Target, the DNA polymerase beta-like N-terminal domain-containing protein from Chloroflexota, possibly one domain of it: MSNEEISSIFRELADLLIQKKENWFKIRSYRKVADEIDKLPVDLSVLSNENRLREIPGVGDAIEKKIKEILTTGKLQLIERLKSEIEEELIEKPR
Binder, the starting nanobody: QVQLVETGGGLVQAGGSLRLSCAASGNISSDTIFGWYRQAPGKQRELVAAIKTSGWAGYADSVQGRFTISRDNAKNAVYLQMNSLTPEDTAVYFCNAEDDDNDELSSEYLYWGQGTQVTVSS

This is the structural model for those sequences.
């Protein structure tokens, strides 16, 4: 996967968190990570193989795990879960 | 279990400064987000500032440039330096802790202090 494809997944996550009414800091955190990935001069897979993901600004343990999941599976299960939860909320609140 | 205790609230004149402290104890994860929320009478609680273990911090637009969040990881303490205070900053300020990997909107991974009153007189 390209860095741009991976950064787009984090931007989608931020958008879903807005719909879940998550606090703005976590939303900004994921957008920050997406912006930093877009600036990288090397592929994320290279940094992952070298155990250097934590050098990326905004990347701690939690985000490192998400990057590795995306690199190994091509997707992020959290996104699928959030989409499902949002759909259930629309069904349960028929206004 | 995490317990949070805020100190440093009080009465201050507009243009003044206060420094809030929050001492955290208990089973604090190595990857914890600390935050300061505030709630004014008749308003919803709002996130003012937050900081990751790495030191990366963010601020609400209303306090950007006036407030500084910091943390001492060895002491499990978090601070909020509040400068150029206005009456609009009057609120109860709450310290909050959340695991960085709490990607769910689950309250069982969120911890709250009791709050400390900040009153800014004109």
């Amino acid at each position: 996967m390209s860095n741009e494809e991976i950064s787009s997944i984090f931007r989608e996550l931020a958008d879903l968190l807005i719909q879940k009414k998550e606090n703005w800091f976590k939303i900004r955190s994921y957008r920050k990570v997406a912006d930093e990935i877009d600036k990288l001069p090397v592929d994320l897979s290279v940094l992952s193989n070298e155990n250097r993901l934590r050098e990326i600004p905004g990347v701690g343990d939690a985000i490192e795990k998400k990057i590795k999941e995306i690199l190994t599976t091509g997707k992020l299960q959290l996104i699928e879960r959030l989409k499902s939860e949002i759909e259930e909320e629309l069904i349960e609140k028929p206004r | 279990q995490v317990q949070l205790v805020e100190t440093g609230g009080g009465l201050v004149q507009a243009g003044g400064s206060l420094r809030l402290s929050c001492a955290a104890s208990g089973n604090i994860s190595s990857d914890t987000i600390f935050g300061w929320y505030r709630q004014a009478p008749g308003k919803q609680r709002e996130l003012v500032a937050a900081i990751k273990t790495s030191g990366w911090a963010g601020y609400a637009d209303s306090v950007q440039g006036r407030f500084t969040i910091s943390r001492d990881n060895a002491k499990n303490a978090v601070y909020l330096q509040m400068n150029s205070l206005t009456p609009e900053d009057t609120a109860v300020y709450f310290c909050n802790a959340e695991d960085d990997d709490n990607d769910e909107l689950s309250s069982e991974y969120l911890y709250w202090g009791q709050g400390t009153q900040v009153t800014v007189s004109s």

Binder residues are numbered straight along the chain shown, not by an antibody scheme. The structures and outcomes here are all computed, so experiments could tell a different story.

The nanobody sits on a patch made of helices and the loops between them. One part is aromatic, with the target's W24 and F25 side by side. Around it lie many basic residues: K26, R28, K32, K65, K66 and R81. Acidic groups are fewer, chiefly E22 and D61, and a loop at G58, V59 and G60 borders the site. In the starting design, CDR1 and CDR2 of the binder cover F25 and its surroundings, while a strongly acidic CDR3 runs along the basic residues. The binder's own D61, in the framework, forms a salt bridge with the target's R28.

The starting design is the first parent. Consider a step with three CDR2 mutations: A50→Q, I51→V and G58→K. In the parent, A50 packs against the target's F25, I51 only grazes F25, and G58 lightly touches W24 and F25. How does the binder fare? Predicted affinity falls sharply, and the parent stays. The model finds no reliable placement for the variant, so its new contacts can't be read. One likely factor is bulk: Q50 and K58 are both much larger than the residues they replace, in places that lie close to the aromatic pair.

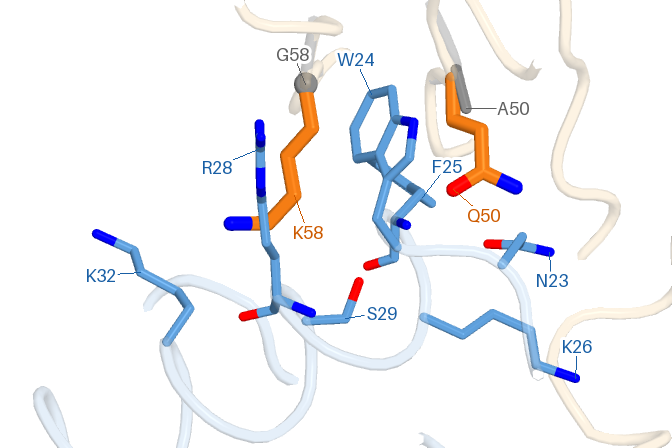
A50→Q and G58→K near the target's W24, F25 and R28, with the variant laid onto the parent's pose; the old side chain is gray, the new one orange and the target's residues blue. These views use one predicted model apiece and draw its polar contacts as dashes; the text follows the consensus of the predictions, so the two can differ.

Now take the same parent with D31→H in CDR1, W56→Q in CDR2 and L105→Y in CDR3. D31 packs against the target's D61, an uneasy pairing of like charges, but its side chain also hydrogen-bonds to the backbone of A62. W56 lies on S29 and K32, and L105 on K20 and E22. What does the trio do? The predicted effect is strongly negative, and none of it is kept. Again no dependable pose emerges. Q56 gives up a broad aromatic surface, which may contribute, but the three changes can't be separated.

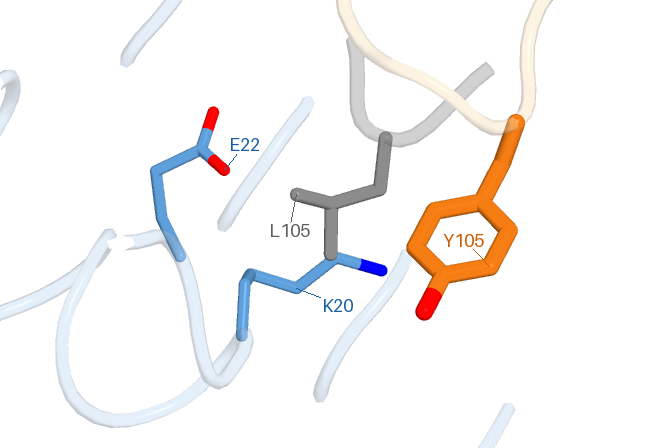
L105→Y beside the target's K20 and E22, with the variant laid onto the parent's pose.

What if A50 becomes F, W56 becomes I and L105 becomes H? The old residues touch F25 (A50), S29 and K32 (W56), and K20 and E22 (L105). Predicted affinity drops by a large margin, leaving the parent in place. The variant has no trustworthy pose from which to read contacts. F50 puts a full ring where a single methyl group sat against F25, so crowding is a reasonable suspicion, though not an isolated cause.

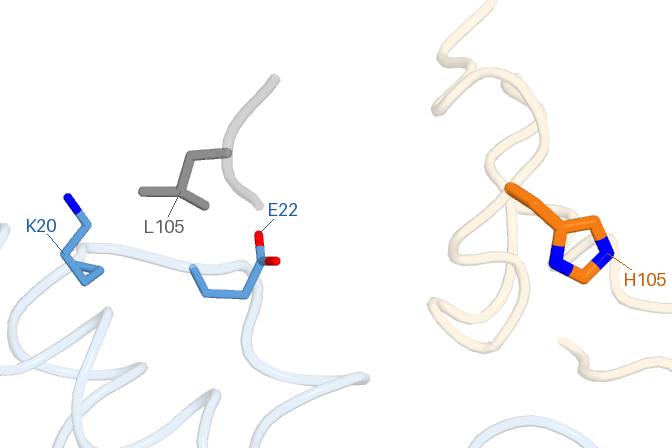
L105→H beside the target's K20 and E22, with the variant laid onto the parent's pose.

A smaller step pairs D31→N with G58→K. The first mutation removes the charge that faces the target's D61 while keeping a polar side chain where D31 bonds to the backbone of A62. The second places a long basic chain where G58 just brushes W24 and F25. Which way does the prediction go? Far down, and the parent is unchanged. With no confident placement, the fate of those contacts is unknown. The size of K58 may be the trouble, but N31 can't be cleared.

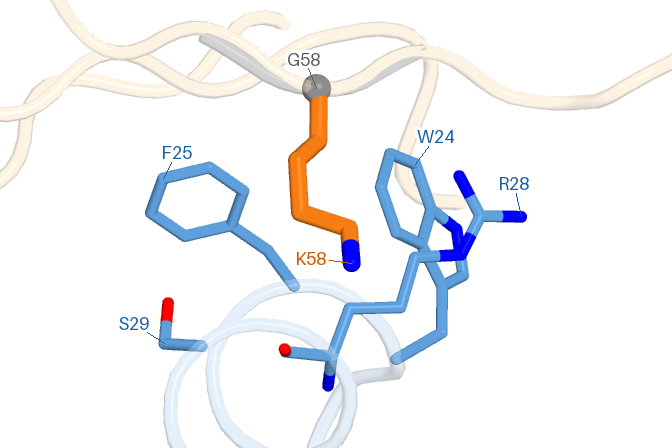
G58→K near the target's W24, F25, R28 and S29, with the variant laid onto the parent's pose.

Suppose D31→N comes instead with A57→G and G58→R. A57 makes slight contact with the target's F25, and G58 with W24 and F25; D31 holds its place by D61 and A62. Does this combination do any better against the parent? It doesn't: predicted affinity falls heavily, and all three mutations are dropped. The pose is too uncertain to show what R58 touches. As a guess, its long side chain is hard to fit where glycine has none.

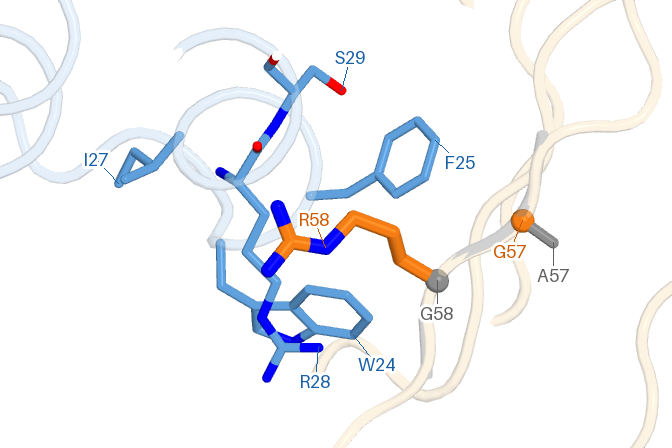
A57→G and G58→R near the target's W24, F25 and R28, with the variant laid onto the parent's pose.

Next to an aromatic pair, a greasy side chain might look natural. This step makes G58→L in CDR2, together with N102→D in CDR3. G58 lightly meets W24 and F25, and N102 hydrogen-bonds to the target's K26 through its backbone. What is the result? The predicted effect is negative, and large; the parent stands. No firm pose exists to reveal the new contacts. If L58 is to blame, its volume is a likelier reason than its polarity, since leucine suits an apolar surface.

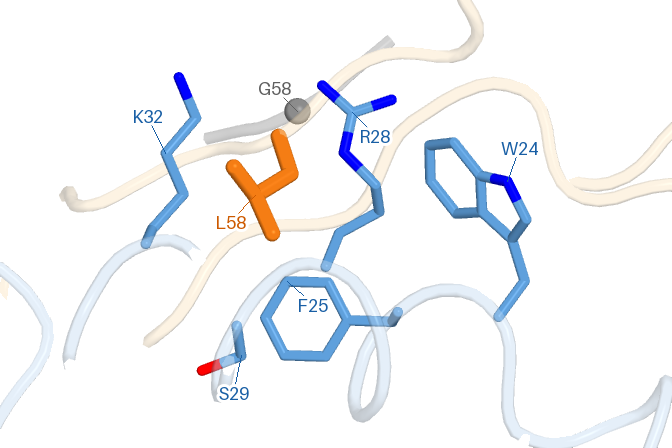
G58→L near the target's W24, F25, R28, S29 and K32.

How about aromatic residues there? A57→Y and G58→F both add rings in CDR2, and L105→N makes CDR3 more polar. Before the change, A57 and G58 have only faint contacts, to F25 and to W24 and F25, while L105 packs on K20 and E22. Predicted affinity plunges, so the parent remains. The model can't place this variant confidently either. Two bulky rings on neighboring positions may be too much for a closely packed spot, although N105 changes at the same time.

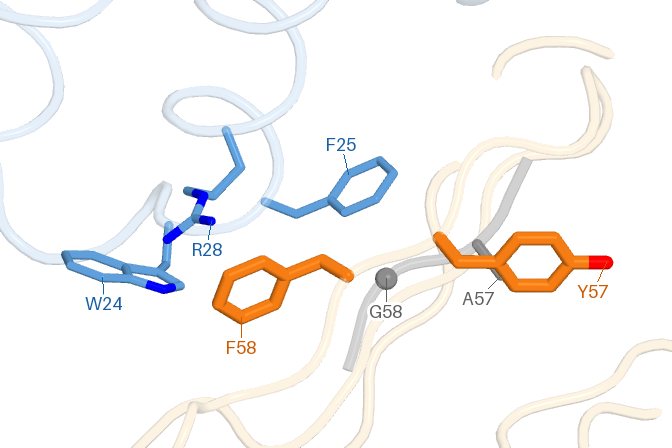
A57→Y and G58→F near the target's W24, F25 and R28.

This step changes S54→T and G58→A, both in CDR2. S54 has no steady contact with the target, and G58 only skims W24 and F25. Each mutation adds little more than a methyl group. What follows? Predicted affinity rises, and both T54 and A58 are carried into a new parent. A58 now packs against W24 and F25, while T54 comes near the target's G58, V59 and G60. Elsewhere, the binder's K52 gains a hydrogen bond to S29, W56 reaches R28 and L105 reaches L17. A small apolar side chain at 58 probably fills space without forcing the surfaces apart.

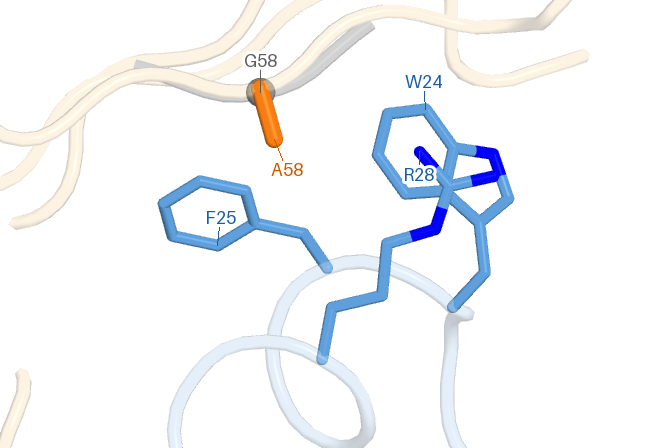
G58→A near the target's W24, F25 and R28.

With T54 and A58 in place, A50→L and D103→G are tried. A50 rests on F25. D103, in CDR3, forms a salt bridge with K66, packs on L78 and hydrogen-bonds through its backbone to R81. Can the design absorb both? Predicted affinity falls steeply, and the parent is kept. There is no reliable pose to inspect. G103 has no side chain at all, so it can't supply the negative charge that meets K66; this likely costs something, whatever L50 adds to the damage.

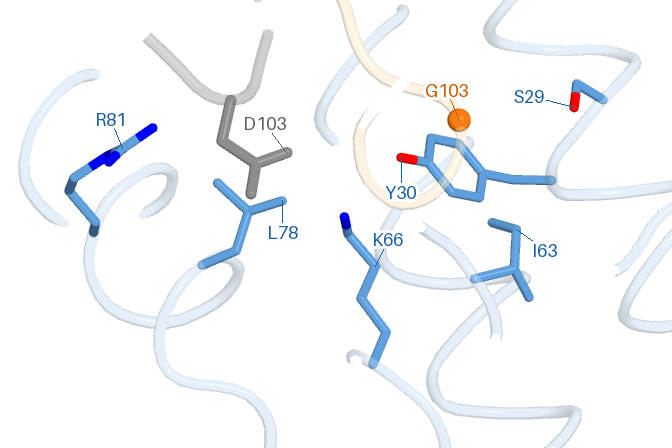
D103→G near the target's Y30, K66, L78 and R81, with the variant laid onto the parent's pose.

Two conservative mutations come together here: I33→L in CDR1 and Y59→F in CDR2. I33 packs against F25, and Y59 hydrogen-bonds to the target's R28 through its backbone. Do such mild swaps matter? Yes: the predicted effect is negative, though not drastic, and neither is kept. L33 still packs on F25, and F59 still makes the backbone bond to R28. D103 gains a hydrogen bond to Y30, while L105 loses L17. These contacts don't clearly explain the fall.

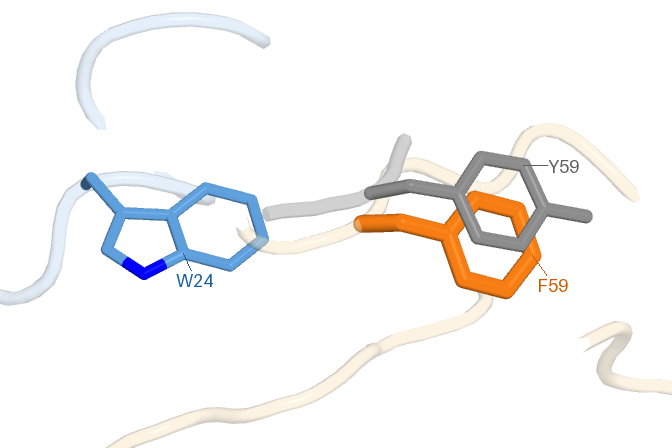
Y59→F near the target's W24.

The next step replaces T54→D in CDR2 and E98→I in CDR3. T54 lightly touches the target's G58, V59 and G60. E98 forms a salt bridge with K26, but also lies near E22, which carries the same charge. Where does the prediction move? Downward, by a plain margin, so the parent holds. D54 does gain a side-chain hydrogen bond to the backbone of the target's G58, yet I98 has no steady contact. The binder's D101 picks up a salt bridge with K65, and E104 loses its own with R81. An uncharged I98 can't pair with K26, which probably weighs against the variant.

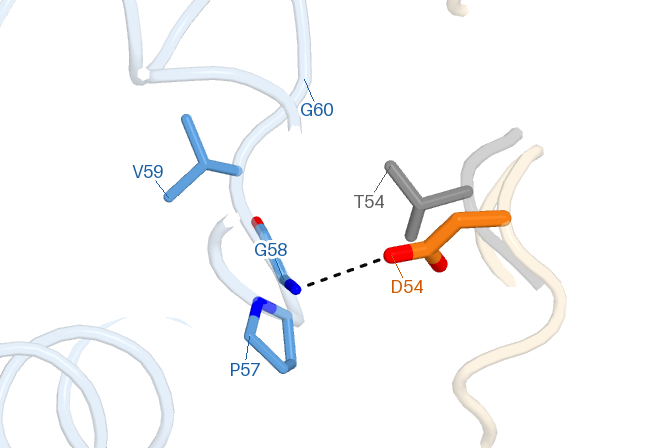
T54→D near the target's P57, G58, V59 and G60.

Consider W56→F in CDR2 with E98→R and D101→E in CDR3. W56 packs on F25, R28, S29 and K32. E98 has the mixed surroundings just described, K26 and E22, and D101 makes only light contact with A62 and K65. How does the trio compare with the parent? Predicted affinity rises, and F56, R98 and E101 join T54 and A58 in the new parent. F56 keeps all four of its partners. R98 now bridges to E22 and packs on K26 despite the like charge, while E101 packs on A62 and K65 and forms a salt bridge with K65. The extra length of E101 plausibly helps it reach K65, but no variant separates the three contributions.

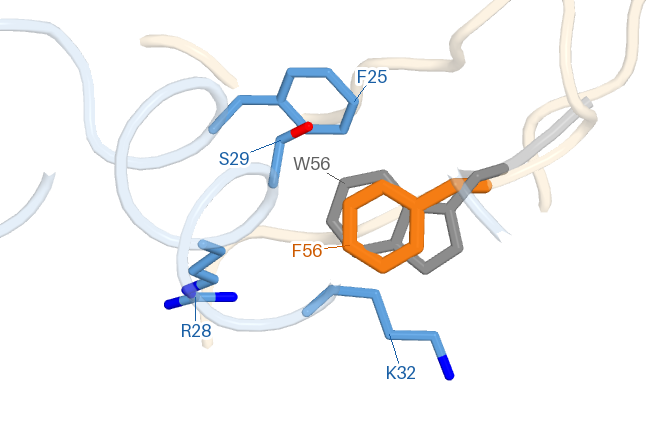
W56→F near the target's F25, R28, S29 and K32.

From this parent, D31→L, Y59→G and L105→F are made together. D31 packs on the target's G60 and D61, and its side chain bonds to the backbone of D61 and A62. Y59 bonds to R28 through its backbone, and L105 packs on E22. What becomes of affinity? It is predicted to fall a long way, and the parent survives. L31 has no steady contact. G59 retains the backbone bond, and F105 moves onto N23 and K26. Bonds made by S30 to D61, by K52 to the backbone of the target's G58 and by R98 to E22 also vanish. The apolar L31 can't replace the hydrogen bonds of D31, a likely part of the loss.

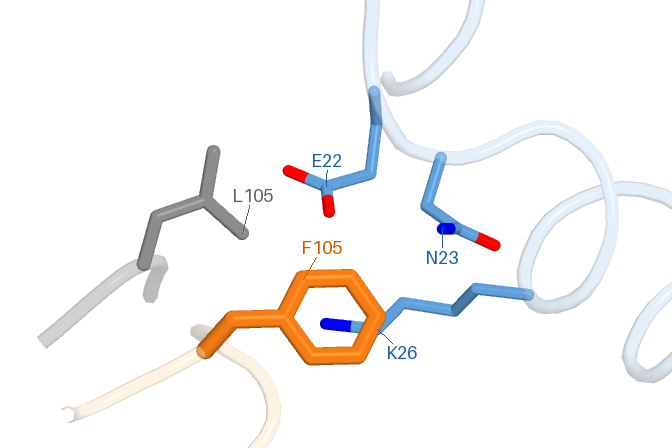
L105→F near the target's E22, N23 and K26.

F56→E puts an acid among basic neighbors, and Y59→I accompanies it. F56 packs on F25, R28, S29 and K32; Y59 supplies its backbone bond to R28. Does the new charge pay off? Not in this pairing: predicted affinity collapses and the parent stays. Without a settled pose, it is unknown whether E56 meets R28 or K32. Losing the aromatic ring beside F25 may outweigh any gain in charge, but I59 is a possible culprit too.

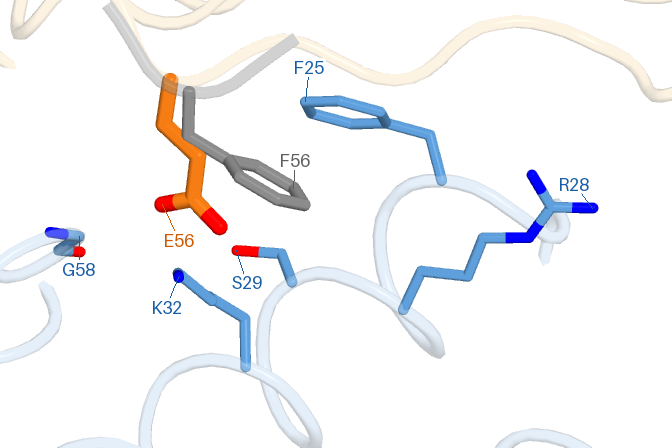
F56→E near the target's F25, R28, S29, K32 and G58, with the variant laid onto the parent's pose.

The same F56→E returns with R98→Q and E101→P. R98 bridges to E22 and packs on K26, and E101 bridges to K65 and packs on A62. What do the three do as a set? The predicted effect is strongly negative, and the parent is untouched. Here there is a pose to read, but it differs from the parent's. E56 does form a salt bridge with R28 while still packing on F25; Q98 packs on N23 and K26, and P101 on K26, S29 and Y30. Uncharged Q98 and P101 can't make the old salt bridges, which may be why one new bridge isn't enough.

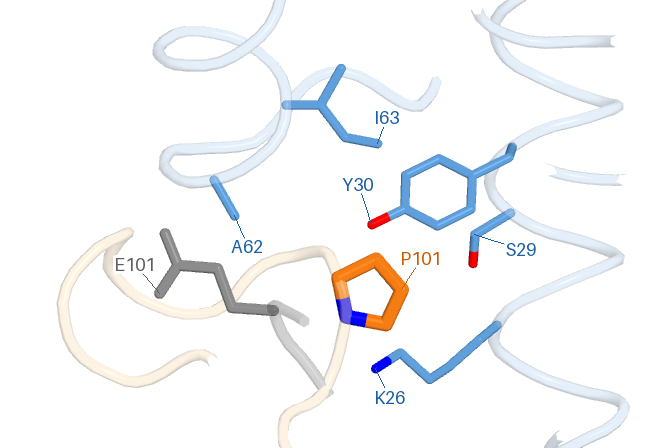
E101→P near the target's K26, S29, Y30, A62 and I63, with the old binder laid onto the new pose.

Now three modest-looking mutations: F56→Y, A58→V and D103→E. F56 has its four partners, A58 packs on F25, and D103 forms salt bridges with K26 and K66, hydrogen-bonds to Y30 and packs on L78. Is keeping the ring, the apolar character and the charge enough? By prediction, no. Affinity falls sharply, the parent is retained, and no dependable pose shows the new contacts. Each new side chain is larger than the old one, so a tight fit could be disturbed at any of the three positions.

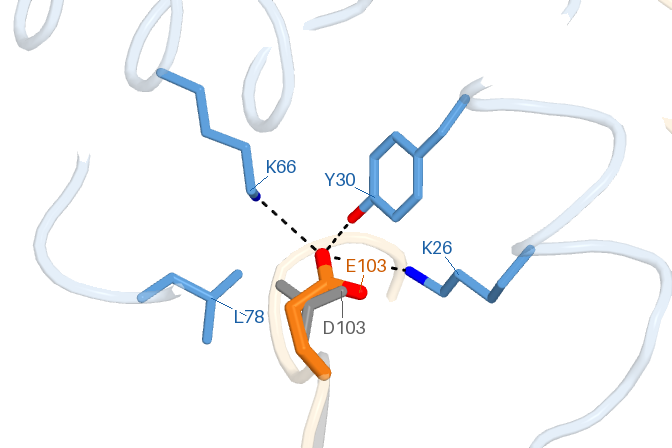
D103→E near the target's K26, Y30, K66 and L78.

What happens when T54→I, A58→P and D103→I are combined? T54 packs on the target's G58, A58 on F25, and D103 serves K26, K66, Y30 and L78 as before. Predicted affinity takes another large fall, and the parent goes on unchanged. The variant's placement is unreliable, so no contacts can be assigned. I103 is apolar and can't form a salt bridge with either lysine, which is probably costly, though P58 and I54 share the suspicion.

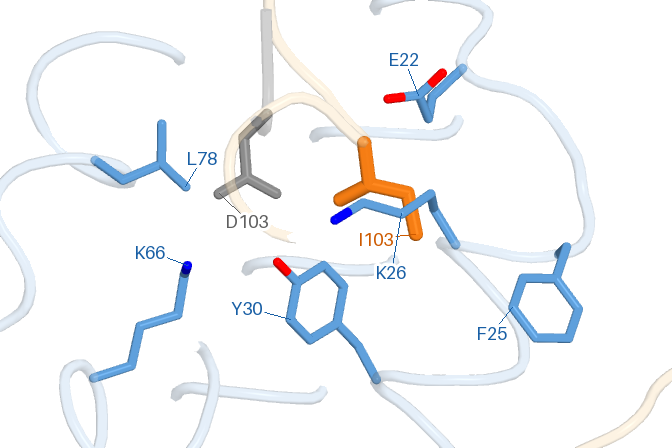
D103→I near the target's K26, Y30, K66 and L78, with the variant laid onto the parent's pose.

One step pairs D31→W in CDR1 with D100→E in CDR3. D31 packs on G60 and D61 and bonds to the backbone of D61 and A62. D100 forms a salt bridge with K26, adds a backbone hydrogen bond to it and packs on A62. Does more reach help? The predicted effect is negative and large, and the parent is kept. W31 hardly touches D61. E100 still packs on A62 but loses both links to K26, and D103 loses its salt bridge with K26 as well. Keeping an acid at 100 evidently doesn't guarantee its pairing; the extra length may place the charge badly.

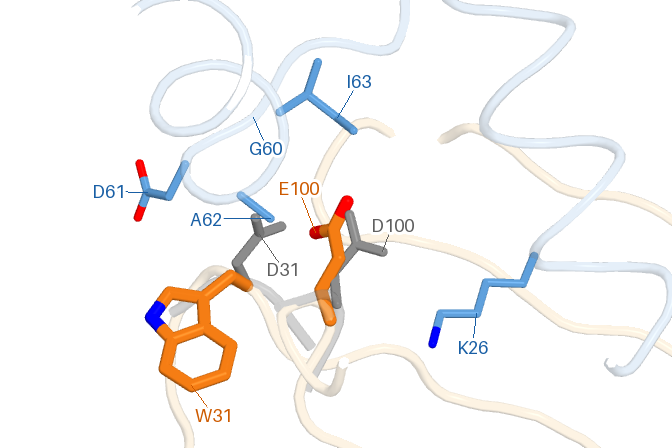
D31→W and D100→E near the target's K26, G60, D61, A62 and I63.

The best design overall is therefore the parent that carries S54→T, W56→F, G58→A, E98→R and D101→E. Its predicted affinity is higher than that of the starting design, and its modelled interface is confident.

Final binder: QVQLVETGGGLVQAGGSLRLSCAASGNISSDTIFGWYRQAPGKQRELVAAIKTTGFAAYADSVQGRFTISRDNAKNAVYLQMNSLTPEDTAVYFCNARDDENDELSSEYLYWGQGTQVTVSS

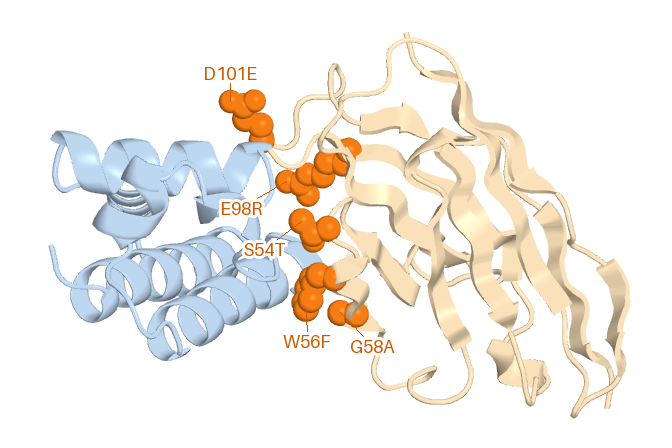
The whole final complex, with the target in pale blue, the binder in pale orange and the side chains that differ from the start as orange spheres.

What, then, does this target want from a binder? Around W24 and F25, the predictions favor a close, mostly apolar fit. A58 is the only replacement at its position found in a design that improves; K, R, L, F, V and P all appear in designs that fall. A50 is likewise best left small, since Q, F and L each come with a large loss. Position 56 suits an aromatic residue, with F in the best design, but Y falls in company with other changes, so a ring alone is no guarantee.

Along the basic residues, the predictions favor well-placed acids: D100 for K26, D103 for K26 and K66, E101 for K65 and E104 for R81. Length matters as well as charge, as D103→E and D100→E both sit in designs that fall sharply. Position 98 can use R to meet the target's E22. In CDR1, D31 is worth keeping for its bonds to the backbone of D61 and A62; H, N, L and W all arrive with large losses.

Avoid bulk at 50 and 58, and avoid giving up the charges at 100, 101 and 103. L105 also looks best left alone, as Y, H, N and F all feature in designs that do worse. Most of these mutations were tried in groups, so these are leanings of the predictions, not proven rules for single residues.